# Substitutions in a minibinder designed against Rpo8

The target is the DNA-directed RNA polymerase subunit Rpo8 from Metallosphaera.

Target sequence: MLSSYSFSEMCKIDSIKKGELRDLLIVAVRCQDTEFNLDMISSLNMFKDGENVNVILSKERPDFTEKDFCAHGYVVTQKKKGDGTFVTIISFFGPLLRISSKDDFLKRAGLNVMDHVYFCVRKSE

Starting binder sequence: QIFFLPEITEKELEKIKEKLKKADPKRQRELIREFIKEQFKKAGIKNPTIFRVYVKLFARFVLPEVN

Co-folded model of the target and the binder:
Amino acid sequence: MLSSYSFSEMCKIDSIKKGELRDLLIVAVRCQDTEFNLDMISSLNMFKDGENVNVILSKERPDFTEKDFCAHGYVVTQKKKGDGTFVTIISFFGPLLRISSKDDFLKRAGLNVMDHVYFCVRKSE
Amino acid sequence: QIFFLPEITEKELEKIKEKLKKADPKRQRELIREFIKEQFKKAGIKNPTIFRVYVKLFARFVLPEVN
């Protein structure tokens, strides 16, 4: 099933805050050079502040277990902000994933706009 | 527990977009609810709170693309 990942790092849940809609959370995940901000329906959330997690992006459907939250979506766009930060948007047909980095994330991950992708957050032990 | 959001195919997405382009706003809301209900049935997701929130999120995602 998995031949290679577009992204895979050990990361940390930095915060979990209320989003713009009732029952919507924003899960912030800090990785080495990358920050992920994930829309999470509150009743689906399995994560806590400070937890160690593995963050995975894969073009192929990954194997998953009870430790994983996974979603399938598409790369919507990548934008370079005035301060030089890149923001990459992946949509799961509603919920969004915002990826912030100082470098061109799509180039680093080998992804293009409109590519389909699976995104997983796996609890670490 | 593993939670996985519905896996909507490109064909399914394009089909609902075409229906939405032909519909007024009231009908659009009905079509979206019906579509997400079928996607949840396909995925085996029965939680009403997740359904209600996802309908709003999907509407926010899809309606700008068809209007």

Every structure and outcome here comes from a computational prediction, and none is measured.

## Variant 1: V53Y and F61M

Do V53Y and F61M together compromise binding relative to the starting design?

Result: Yes, predicted binding suffers.

Both positions lie in the binder's third helix, where V53 rests against target D23 and I41, and F61 against target F93 and G94. The variant cannot be placed reliably on the target, so its contacts are unknown. Tyrosine may be too bulky, or methionine a poor substitute for an aromatic ring, but their effects cannot be separated. The starting design stays.

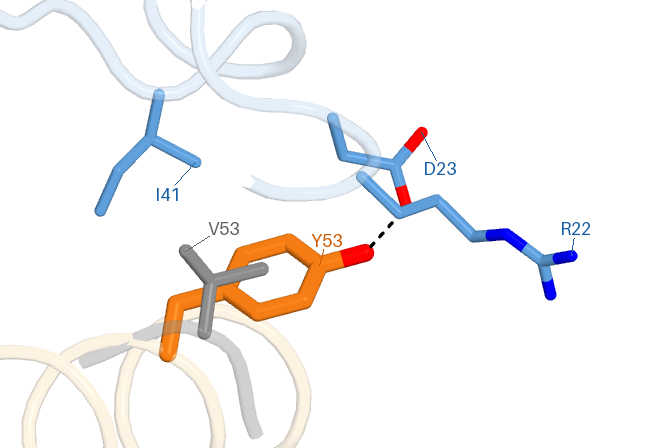
V53Y beside target R22, D23 and I41, with the old side chain gray, the new one orange and target residues blue. Each close-up shows one of several predicted models, with close polar atoms joined by dashes; some don't hold up in repeat predictions, and the text doesn't count them.

## Variant 2: N47D

Would N47D be worth keeping?

Result: Yes, predicted binding improves, and this becomes the best design so far.

Binder residue 47 sits in the loop before the third helix and only grazes target S43 in either form. Binder V53 also loses contact with target D23, so the contacts do not explain the gain. One possibility is that a negative charge stabilizes the start of the helix.

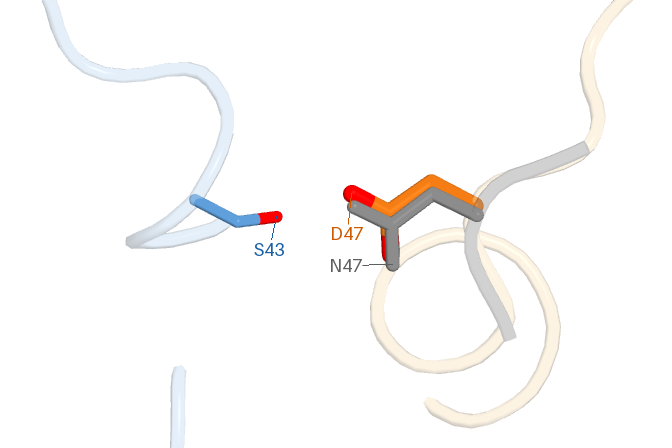
N47D beside target S43.

## Variant 3: R60P

Is binding stronger or weaker with R60P?

Result: Weaker, the prediction says, so arginine stays.

In the binder's third helix, R60 forms a salt bridge with target E20. Proline makes no lasting contact, and binder F61 comes away from target G94. Losing the charge pair probably matters, and proline, which lacks a backbone amide hydrogen, may also distort the helix.

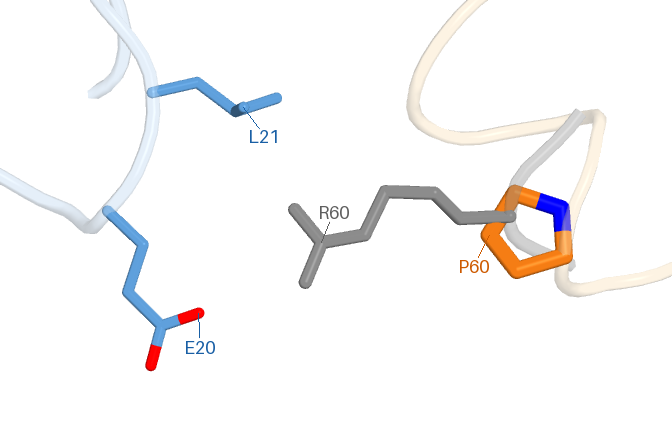
R60P with target E20 and L21.

## Variant 4: D47S

Suppose someone claims that D47S binds better than the best design so far. Should we agree?

Result: No, it is predicted to bind worse, and D47 stays.

The binder's aspartate brushes target S43, while serine has no consistent partner. So faint a contact explains little. Asparagine, serine and aspartate can all cap a helix, so the preference for aspartate suggests that its charge is what helps.

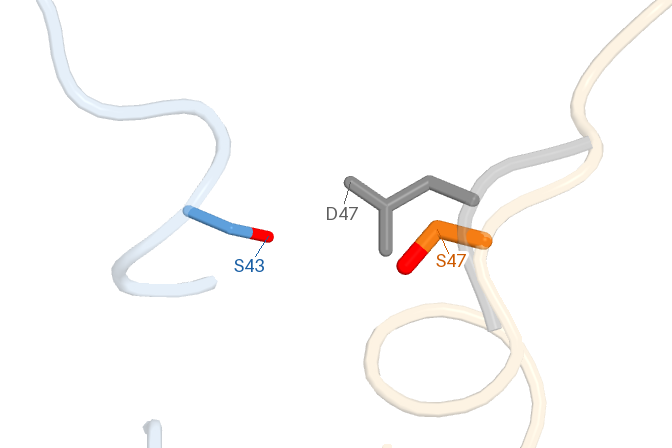
D47S next to target S43.

## Variant 5: V53I

Is V53I beneficial for engaging the target?

Result: No, it is predicted to be detrimental, and valine stays.

Isoleucine keeps the third helix's contact with target I41 and also reaches target D23. However, D23 loses its salt bridge with binder R52 and its packing with binder T49. The extra methyl group may crowd those neighbors away, a cost that new contacts elsewhere apparently do not repay.

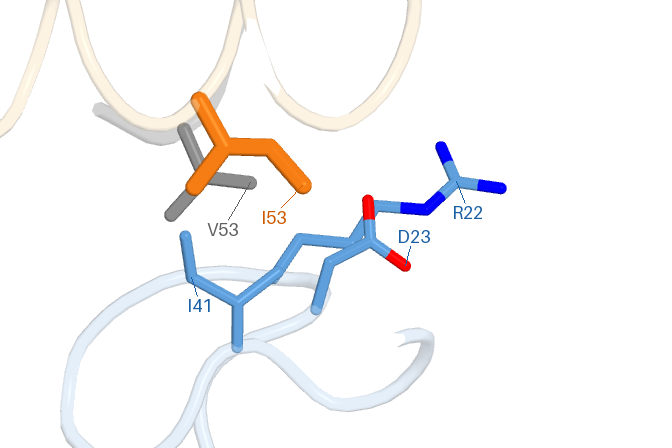
V53I among target R22, D23 and I41.

## Variant 6: I2N

If we make I2N, do we lose affinity?

Result: No, predicted affinity rises, and I2N is carried forward.

In the binder's N-terminal loop, I2 lies against target T65 and E66, whereas asparagine settles on no partner. The contacts offer no clear reason for the gain, though a polar side chain may suit these polar surroundings better than a hydrophobic one.

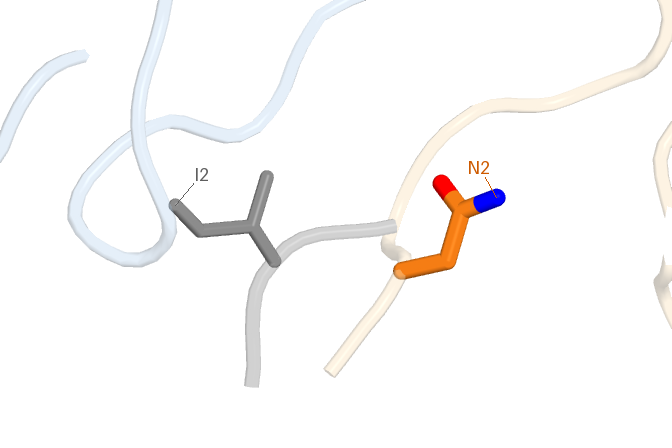
I2N, with the old binder laid onto the new pose.

## Variant 7: V53R

Does V53R compromise binding relative to the best design so far?

Result: Yes, predicted binding is far worse, so V53 remains.

Arginine still touches target I41 and adds a hydrogen bond to the backbone of target R22, but it also brings its positive charge close to that of R22. As with isoleucine, binder T49 and R52 let go of target D23. Charge repulsion probably compounds the problem of size.

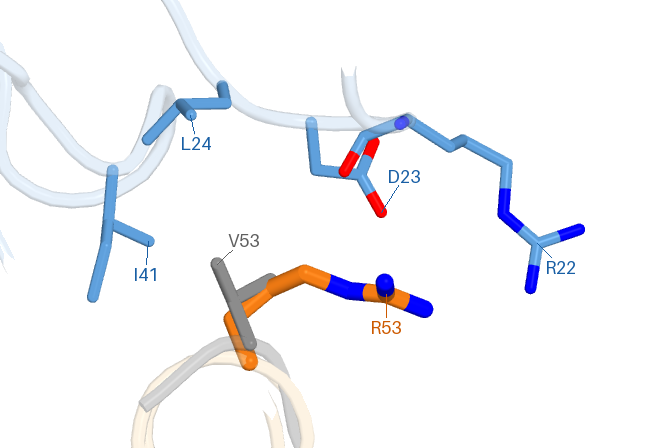
V53R with target R22, D23, L24 and I41.

## Variant 8: E7W

Would E7W be worth adopting for the sake of binding?

Result: No, predicted binding declines sharply, and E7 stays.

From the binder's N-terminal loop, E7 forms a salt bridge with target R61. Tryptophan instead lies against target R61, H72 and Y118. Binder R60 gains a salt bridge with target D39, but neither that nor the added packing seems to replace the charge pairing at R61.

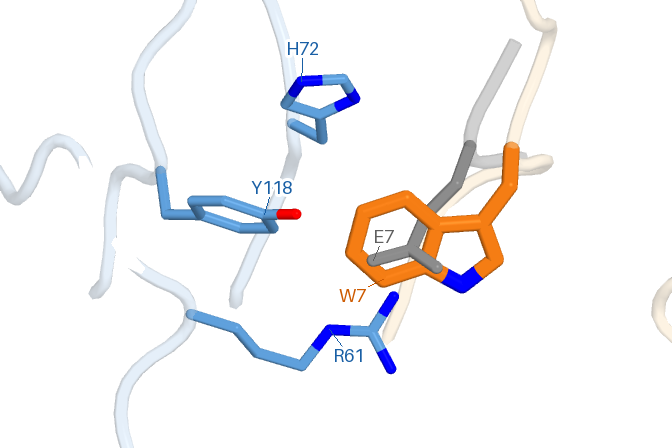
E7W beside target R61, H72 and Y118.

## Variant 9: F3H and L57E

Which word fits binding with F3H and L57E: stronger or weaker?

Result: Weaker, as modelled, so neither is kept.

In the binder's N-terminal loop, F3 touches target F64, while histidine touches target M46 and makes a backbone hydrogen bond with target C70. In the third helix, L57 covers target L21, L24, G94 and P95. Glutamate gains a salt bridge with target R22 but gives up L21 and P95, and binder R60 loses its bridge to target E20. Putting charge on a hydrophobic patch is a plausible cost, though neither substitution is tested alone.

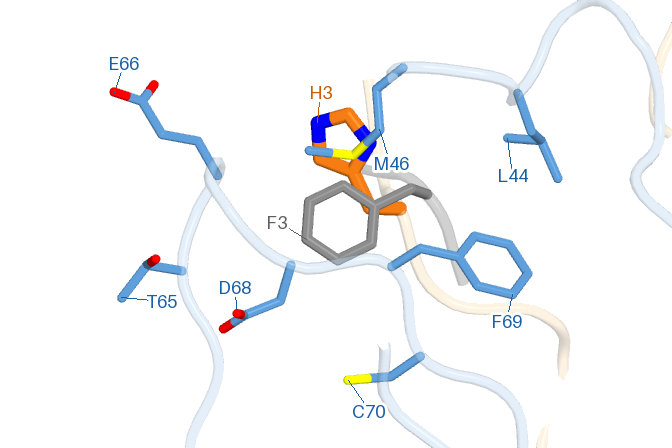
F3H near target M46, E66, F69 and C70.

## Variant 10: F58V

Is it fair to claim that F58V makes a better binder than the best design so far?

Result: No, its computed binding is much worse, and F58 stays.

F58, in the binder's third helix, presses against target F93. The shorter valine only skims F93 and neighboring G94. Binder Y54 picks up contact with F93, but this apparently cannot make up for the missing ring.

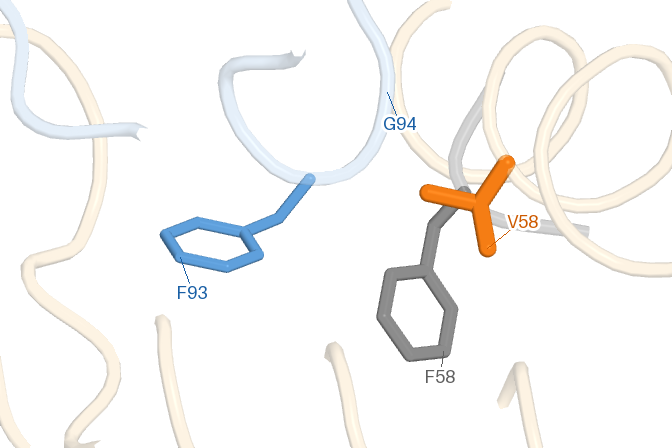
F58V facing target F93 and G94.

## Variant 11: L57P

Can L57P be considered helpful for binding?

Result: No, it is predicted to be highly detrimental, so L57 remains.

Binder L57 fits against target L21, L24, G94 and P95. With proline, the prediction yields no trustworthy arrangement of the complex. Proline probably both removes hydrophobic bulk and disrupts the third helix, which carries much of the interface.

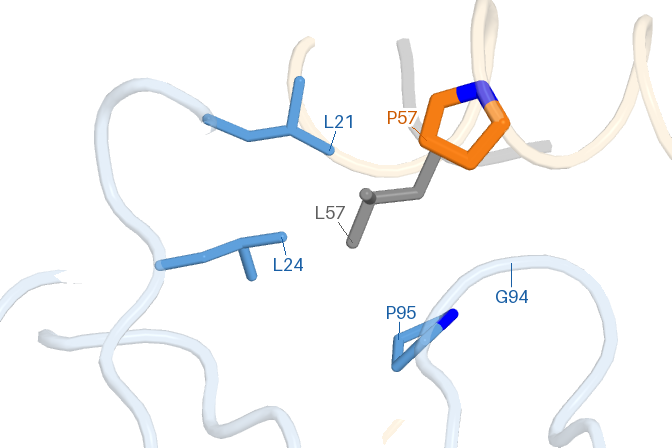
L57P with target L21, L24, G94 and P95.

## Variant 12: F3N and E65Q

Do F3N and E65Q cost us affinity?

Result: No, the pair gains predicted affinity, and both are carried forward.

Binder residue 3 trades its packing against target F64 for hydrogen bonds to the backbones of target E66 and C70. Binder L5 also bonds backbone to backbone with C70 and settles against target F69 and A71. In the third helix, binder E65 scarcely reaches target Y74, and glutamine holds no regular contact. The closer fit of the N-terminal loop is the likelier explanation, but a contribution from E65Q cannot be excluded.

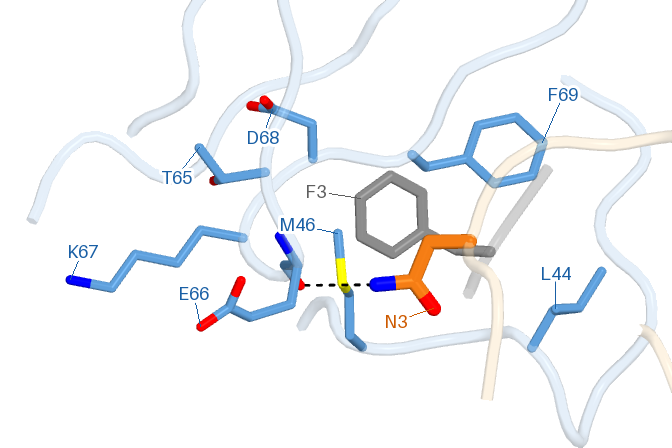
F3N near target T65, E66, D68 and F69.

## Variant 13: N3V and I50A

Do N3V and I50A compromise binding compared with the best design so far?

Result: No, they bring a large predicted improvement, and both are kept.

Binder V3 retains the backbone bond with target C70, adds one with target D68 and rests on target F69. Residue 3 no longer bonds to target E66, but binder Q1 now does, while binder N2 bonds to the backbone of target T65. Valine favors extended conformations, which may help this loop lie along the target's strand.

In the third helix, A50 touches target I41 and L44 just as isoleucine does, and its smaller size may ease the fit. How the gain divides between the substitutions is unknown.

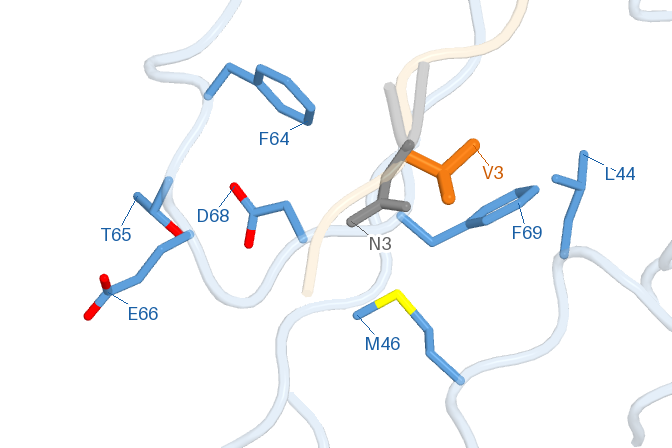
N3V near target F64, T65, E66, D68 and F69.

## Variant 14: L5F

If L5F were adopted, would it earn its place?

Result: No, modelled binding drops steeply, and L5 stays.

In the binder's N-terminal loop, L5 contacts target F69 and A71 and shares a backbone hydrogen bond with target C70. Phenylalanine also reaches target I41, F92 and P95, but the C70 bond disappears, as do the hydrogen bonds from binder Q1 and N2. The larger ring seems to lever the loop out of its backbone pairing.

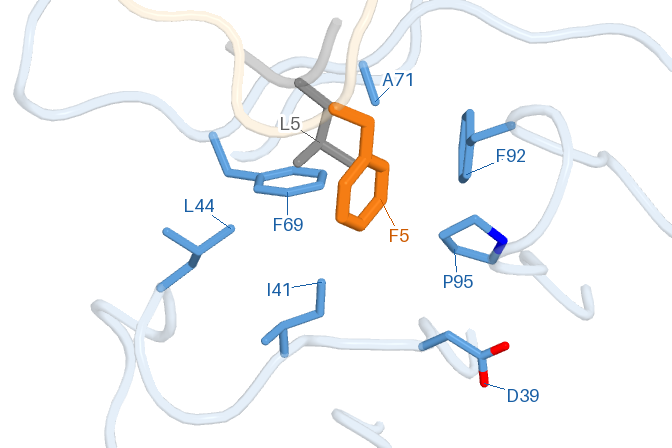
L5F among target I41, F69, A71, F92 and P95.

## Variant 15: A50Y and V53L

Do A50Y and V53L make binding stronger or weaker?

Result: Much weaker in the prediction, so both are dropped.

In the binder's third helix, Y50 meets the same target residues as alanine, I41 and L44, while L53 keeps target I41 and adds target L21. Binder T49 loses target S43, and binder N2 and F4 lose contacts too. Extra bulk may keep the helix from seating closely. That fits the other enlargements at position 53, although neither substitution can be blamed alone.

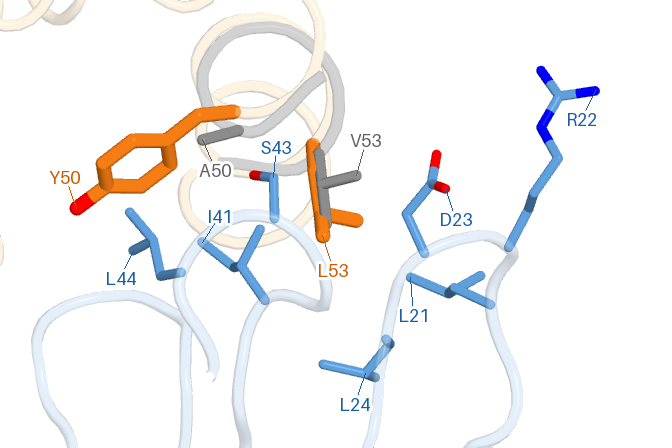
A50Y and V53L with target L21, I41, S43 and L44.

## Variant 16: F4Y and L13Y

Does the claim that F4Y and L13Y beat the best design so far hold up?

Result: No, the variant is expected to bind worse and is set aside.

In the binder's N-terminal loop, F4 nestles among target R61, F64, C70, A71 and Y118. Tyrosine loses R61 and A71, and the loop's hydrogen bonds to target T65, E66 and D68 break. In the first helix, binder residue 13 touches target F93 either way. The added hydroxyl at position 4 may displace the loop, but L13Y could share the responsibility.

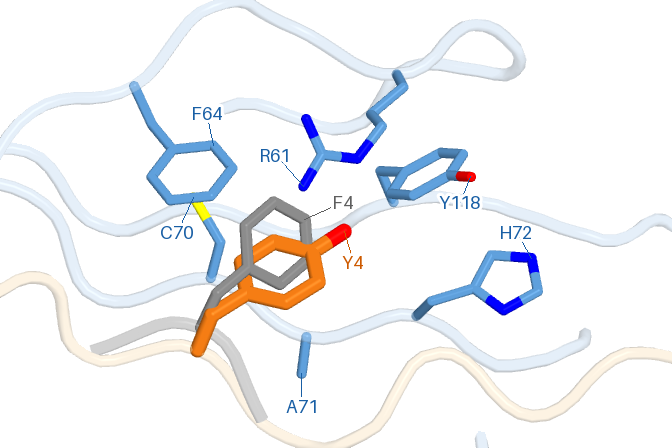
F4Y among target R61, F64, C70, A71 and Y118.

## The resulting design

The best design overall is variant 13, with predicted binding far better than that of the start and a confidently modelled interface. It carries I2N, F3V (by way of asparagine), N47D, I50A and E65Q.

Final binder sequence: QNVFLPEITEKELEKIKEKLKKADPKRQRELIREFIKEQFKKAGIKDPTAFRVYVKLFARFVLPQVN

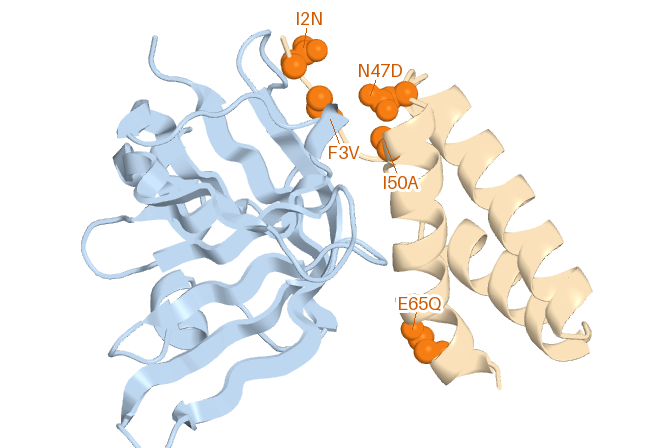
The final complex, with the target pale blue, the binder pale orange and side chains that differ from the start as orange spheres.

## What this target wants from a binder

The predictions favor an N-terminal segment whose backbone pairs with target E66, D68 and C70. The preferred binder side chains there are a polar asparagine at position 2, valine at 3, phenylalanine at 4 and leucine at 5, with glutamate at 7 to meet target R61.

Along the binder's third helix, they favor small residues, A50 and V53, opposite target I41, and larger hydrophobic ones farther on: L57 against target L21, L24 and P95, and F58 against target F93. Binder Y54 and F61 extend this surface, though neither is tested alone. Charges suit the edges, where binder R52 pairs with target D23 and binder R60 with target E20. Just before the helix, binder D47 is preferred, and in the final model it hydrogen bonds to target S43.

The predictions disfavor proline in the third helix, added bulk around binder positions 50 and 53, positive charge beside target R22, and the loss of the E7 salt bridge or the F58 ring. A larger side chain often touches more of the target here, yet predicted binding falls when that contact comes at the expense of backbone pairing or an existing salt bridge.